# A nanobody against Macrococcus catalase

The target was a catalase from Macrococcus, possibly a single domain of it. The site comprised a helix bearing both polar and hydrophobic side chains, together with neighbouring loops and strands.

Target sequence: MKDKAFYIIQTIERLAKTAKGGKRAHTKGFNYSGEVKLNVEGQKLLGQYHKAHVRLSDALTTKNHISKLVPLKGMAIRFEGSNPIDLVLVTFPYFPWTKADSIYKIAQYSNAIHDANNIGVKLNLFRYLMKIEEFHKEWKKFILNQPILPTFKVKTYYNLHYFKTSDNQIVRFRTTLKGEMIILQAEIHQQPHPISELPNNYQLVDIGTIQLKEAAKENIEVFDLFQTGSNLTPLADDEIIQLRSELYIISHQRRIAEGIDYDNVIPLDKLD

Starting nanobody (VHH): EVQLVESGGGLVQAGGSLRLSCVASGIVIKNKYMAWYRQPPGNERDWVATISLTLTVYADSVKGRFTVSRDNAKNTLYLQMNSLEPEDTATYYCWDDYHKIWGQGTLVTVSS

All structures and binding outcomes here were computed, with no affinity measurements behind them. Numbering runs sequentially along each chain, not by an antibody scheme, and every substitution was in the binder.

## CDR1 and the surrounding contacts

Step 1 introduced K32S/Y33I, and the predicted change in binding was a decrease. Binder K32 had hydrogen-bonded to target Q227, while binder Y33 had lain against target Y248, I249 and H252, also bonding to the histidine. The variant could not be placed reliably. Shorter side chains probably fell short of these partners, though the two effects were not separated.

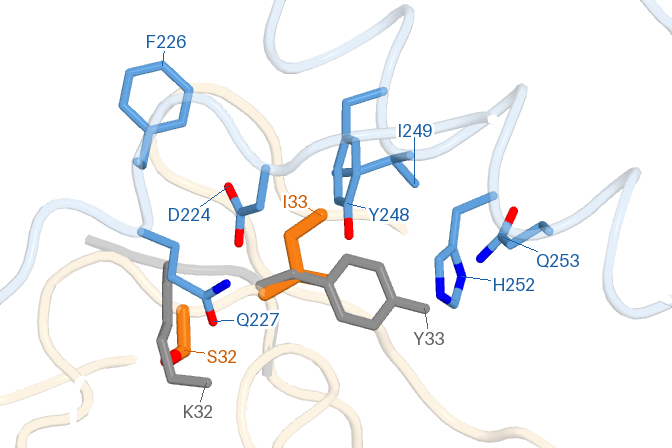
Y33I/K32S overlaid on the earlier pose near target Q227, I249 and H252, with old side chains gray, new ones orange and target residues blue. Only one of the repeated predictions is pictured each time, with dashes for its possible hydrogen bonds; some don't hold up in repeat predictions, and the text doesn't count them.

In step 2, I27Y/N31L/Y98M sharply reduced predicted affinity. Binder I27 and N31 had only grazed the target, whereas binder Y98 had rested on target R78, P84 and Q227. Losing that ring was a plausible cause, but no dependable model of the complex emerged to support it.

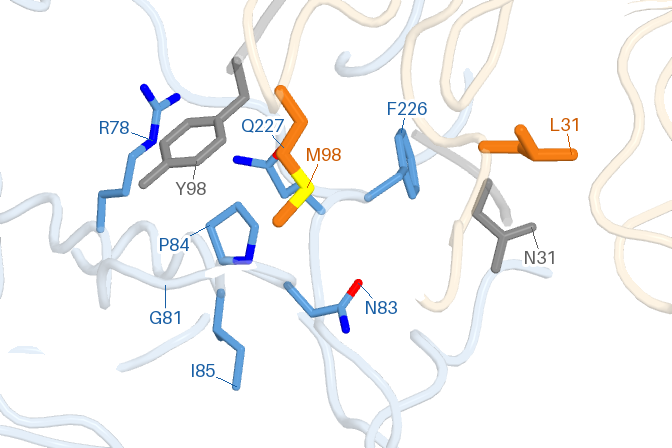
Y98M and N31L overlaid on the earlier pose near target R78, P84, F226 and Q227.

The step 3 sequence, containing G26T/V57M, was predicted to bind much more loosely. Binder G26 had brushed target S82 and N83, and binder V57 had sat on target I249. The new binding geometry was uncertain. Threonine may have restricted a backbone shape open to glycine, or methionine may have fitted the helix poorly.

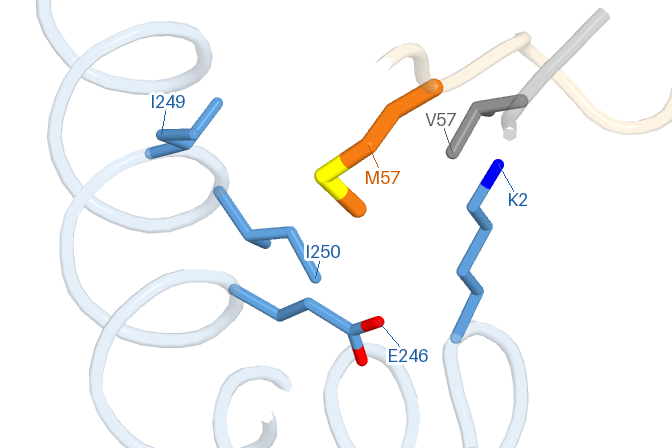
V57M beside target E246, I249 and I250.

In step 4, I27L helped predicted binding. Like isoleucine, leucine only skimmed target S82 and N83, now adding a light touch on P84. The clearer change was at binder Y98, which gained hydrogen bonds to target E80 and the backbone of G81, suggesting an indirect benefit through loop positioning. This became the best design so far.

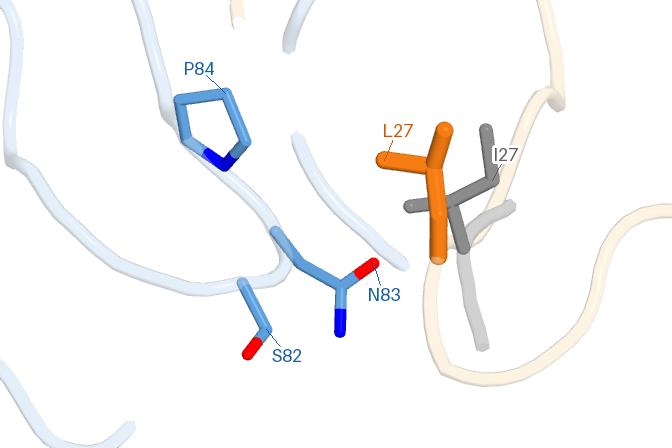
I27L beside target S82, N83 and P84.

## Binder position 30 and the helix face

In step 5, K30A/V57L, placed in the best design so far, shifted predicted binding unfavorably. Alanine gave up the lysine's hydrogen bonds to target T233 and the S230 backbone. Binder L57 met target Q253, whereas valine had met I249. Binder T54 gained contacts with target Q242 and S245, apparently too little to compensate, and the pair was set aside.

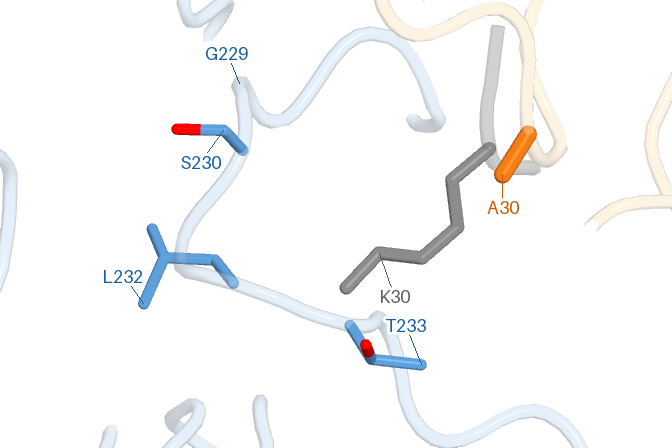
K30A near target G229, S230 and T233.

Step 6, K30R/T56S/D97E, likely made the binder neither tighter nor looser, according to the prediction. Arginine kept the lysine's hydrogen bonds and added one to the target G229 backbone. Glutamate engaged target H252 as aspartate had, and serine lost only a faint contact with target K2. These conservative substitutions largely preserved the chemistry and were not retained.

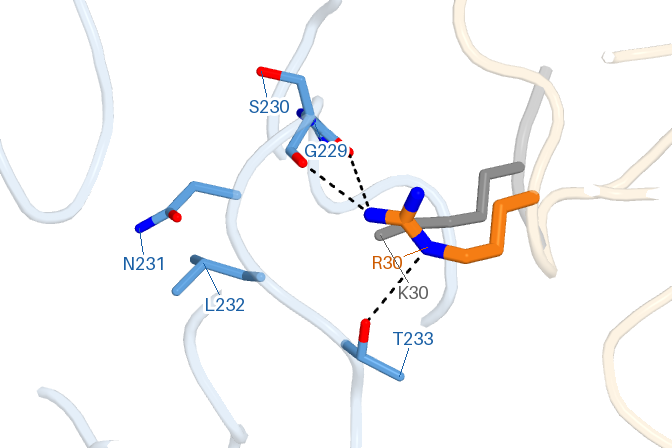
K30R near target G229, S230 and T233.

For K30A/L55S/V57L in step 7, the predicted change in binding was a large increase. Binder L55 had lain against target S245, E246 and I249. Serine kept those contacts and added hydrogen bonds to S245 and E246, while binder L57 now spanned target I249, I250 and Q253.

Only L55S distinguished this sequence from that of step 5, so it made the difference in this background. A small hydroxyl probably suited the polar patch better than a bulky hydrocarbon, and may have let the adjoining residues settle onto the helix. All three substitutions were carried forward.

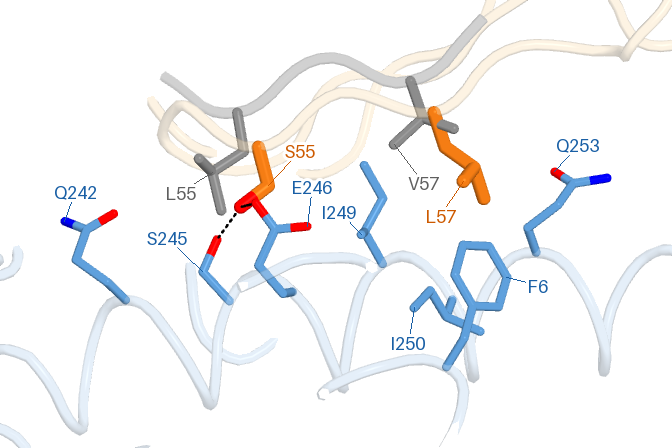
L55S and V57L along target S245, E246, I249, I250 and Q253.

## Contacts across the three CDRs

In step 8, N31V/K32L greatly reduced predicted affinity. Binder N31 had touched target P234, and binder K32 had bonded to target Q227 and, backbone to backbone, to F226. No trustworthy pose was found. As in step 1, losing the lysine accompanied a setback, though again alongside another substitution. A leucine side chain could not have replaced its hydrogen bonding.

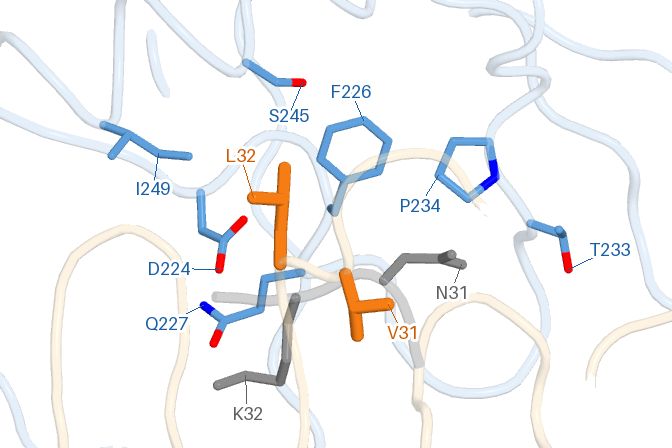
N31V/K32L near target F226, Q227 and P234.

The step 9 sequence, with L53R/S55R/Y98T, was computed to bind far more loosely. Binder L53 had nestled against target F226, A236 and S245, close to where binder S55 bonded to the helix. Two long, charged arginines may have crowded this area despite the nearby acidic target E246. Threonine also removed the ring that had reached target R78, E80 and P84. With the variant's placement unresolved, these remained inferences.

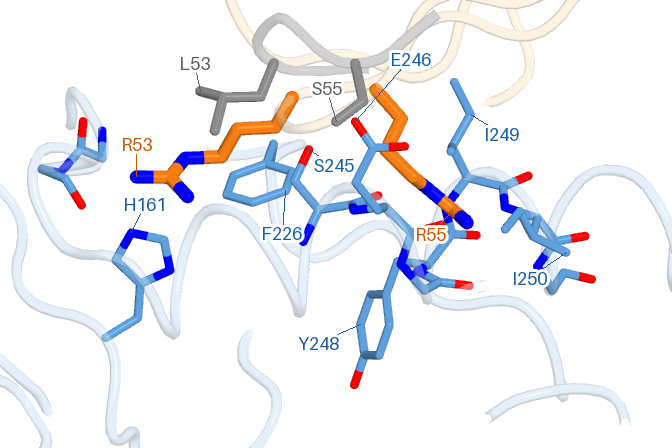
L53R and S55R overlaid on the earlier pose near target F226, S245 and E246.

In step 10, S55P severely hindered predicted binding. Proline lacks both the hydroxyl and the backbone NH of serine, and it constrains the loop. It probably disrupted the hydrogen bonds to target S245 and E246, although the modelled complex was too uncertain to show this.

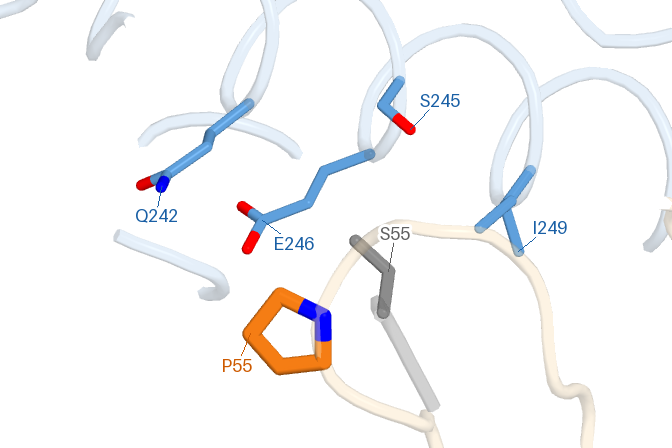
S55P beside target S245, E246 and I249.

In step 11, Y98L shifted predicted binding very unfavorably. Leucine still touched target P84 but lost the packing on R78 and E80, along with the hydrogen bonds to E80 and the G81 backbone. This lone substitution suggested that hydrophobicity was not enough here, and that tyrosine's reach and polar tip mattered. The methionine and threonine variants were consistent with that reading.

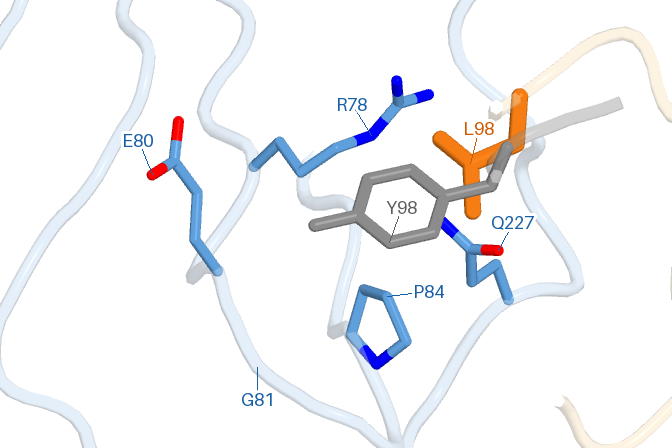
Y98L among target R78, E80, G81 and P84.

## CDR2 along the target helix

Step 12, L27I/S52N, gave what was expected to be a tighter binder. Binder position 27 reverted to isoleucine and stayed peripheral. Binder S52 had touched target I249 and bonded through its backbone to S245. Asparagine bonded to both the side chain and backbone of S245 and also reached target F226, while binder T54 gained bonds to the same serine.

This richer network was a plausible explanation, but S52N was never tested alone. Both substitutions entered the best design so far.

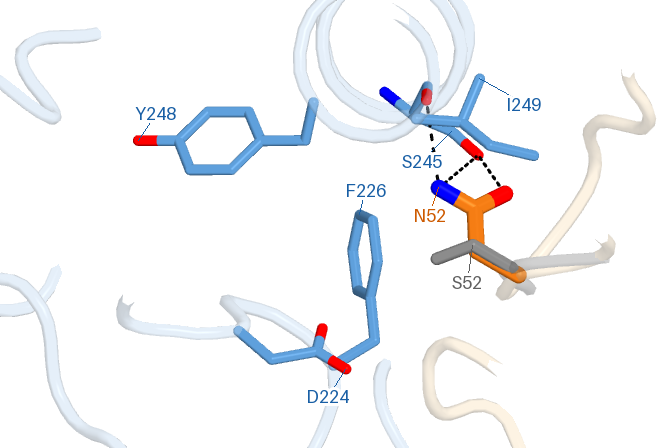
S52N near target F226, S245 and I249.

For L57N in step 13, the predicted change in binding was a large decrease. Leucine had covered target I249, I250 and Q253, whereas asparagine kept only I249. Binder V28, N31 and Y33 lost contacts too. Since the two side chains are similar in size, the result pointed to a preference for nonpolar surface against the target's paired isoleucines.

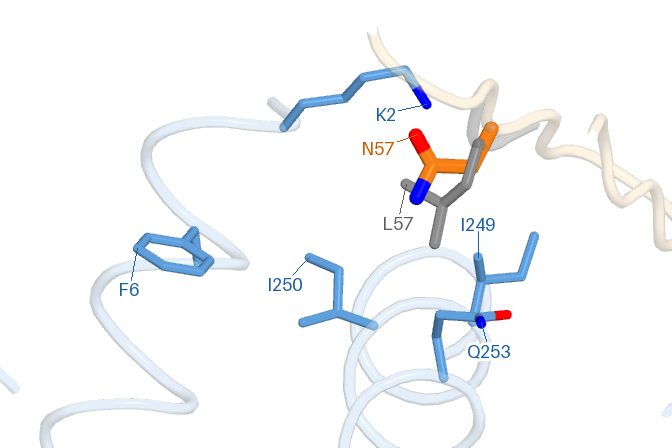
L57N beside target I249, I250 and Q253.

In step 14, T54H/K100V reduced predicted affinity. Histidine traded the threonine's side-chain bond to target S245 for one to the A236 backbone, and leaned on target A236, Q242 and S245. Binder S55 lost its packing on S245. Binder position 100 made no lasting contact in either form. Disturbance around target S245 may have outweighed the new contacts, but an indirect effect of K100V could not be excluded.

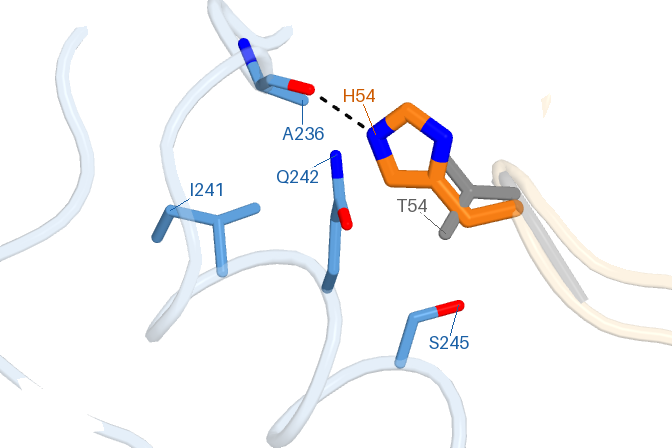
T54H near target A236, Q242 and S245.

The step 15 sequence, containing T56Y, was modelled as binding about as tightly as before. The hydrogen bond to target K2 came from the binder's backbone and survived, while the ring found no partner of its own. Side-chain identity seemed to matter little here, in keeping with step 6, and threonine stayed.

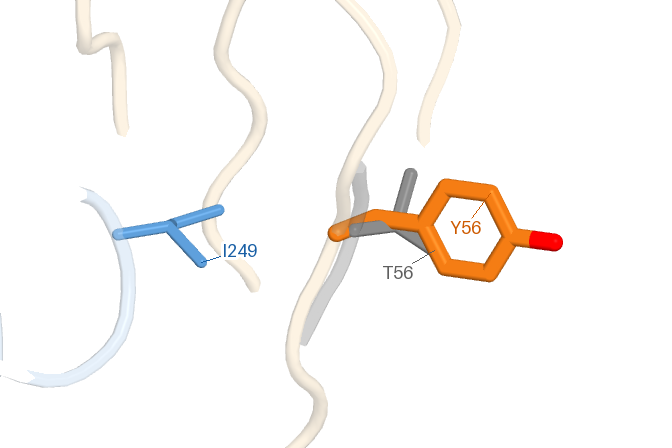
T56Y with target I249.

In step 16, S55L/D97N/H99Y strongly hindered predicted binding. Restoring leucine removed the hydroxyl facing target S245 and E246. Binder D97 had bonded to target H252, and binder H99 to the target S82 backbone, so both of those links were also at risk. The variant had no credible pose. Earlier designs had docked with L55, so that reversal might not have been the whole explanation.

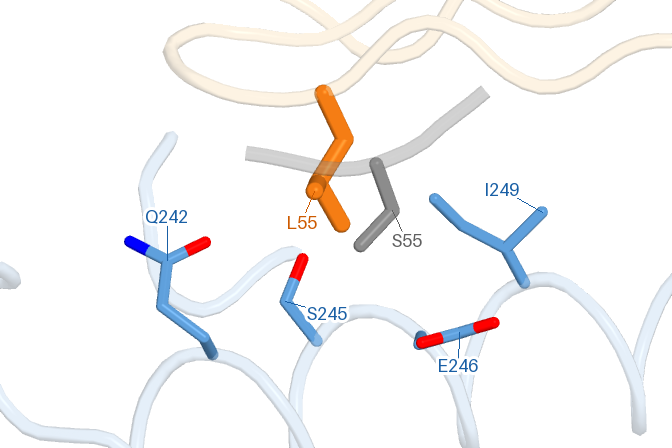
S55L beside target S245, E246 and I249.

In step 17, N52Y/L53V moved predicted binding far in the unfavorable direction. Tyrosine bonded to target D224 and pressed against the helix, but gave up the asparagine's hydrogen bonds to S245. The shorter valine kept target F226 while losing P234 and A236. Binder V28 and N31 also lost packing, so the bulky ring may have displaced the neighbouring loop, though neither substitution was isolated.

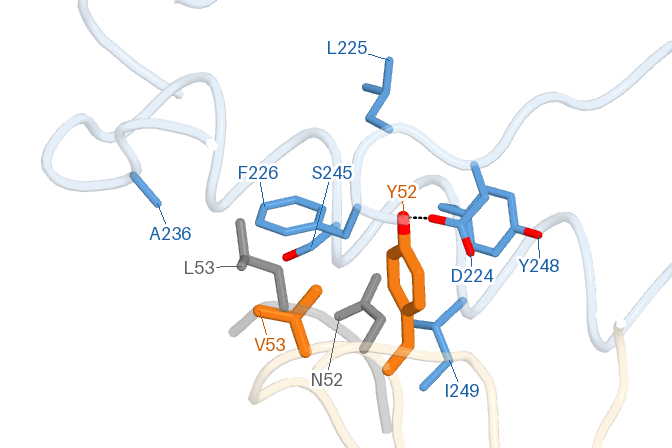
N52Y/L53V near target D224, F226, A236, S245 and Y248.

## The whole interface

The best design overall came from step 12 and was predicted to bind far better than the start, with a confidently modelled interface. It carried K30A/S52N/L55S/V57L, position 27 having returned to isoleucine.

Final nanobody: EVQLVESGGGLVQAGGSLRLSCVASGIVIANKYMAWYRQPPGNERDWVATINLTSTLYADSVKGRFTVSRDNAKNTLYLQMNSLEPEDTATYYCWDDYHKIWGQGTLVTVSS

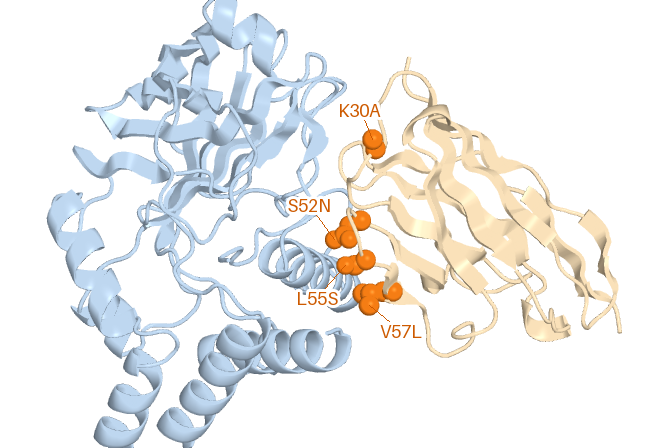
The final complex, with the target pale blue, the binder pale orange and side chains that differ from the start as orange spheres.

The predictions favored a CDR2 that matched the helix patch by patch. Compact polar side chains at binder N52, T54 and S55 formed hydrogen bonds around target S245 and E246. Leucines flanked them, with binder L53 on target F226, P234 and A236, and binder L57 on target I249, I250 and Q253. In CDR3, tyrosine was preferred at position 98, facing target R78, E80 and P84.

The cleanest evidence concerned binder positions 55, 57 and 98. Binder K32 and Y33 also appeared worth keeping, as did an acidic residue at 97, though these were changed only in combination. Position 56 was tolerant, and K30 was dispensable once S55 and L57 were present.

The predictions disfavored proline or leucine at binder position 55, asparagine at 57 and leucine at 98. Combinations placing bulkier residues at 52 to 54 also fared poorly, even when they made new contacts, so preserving the hydrogen bonds around target S245 looked the safer choice.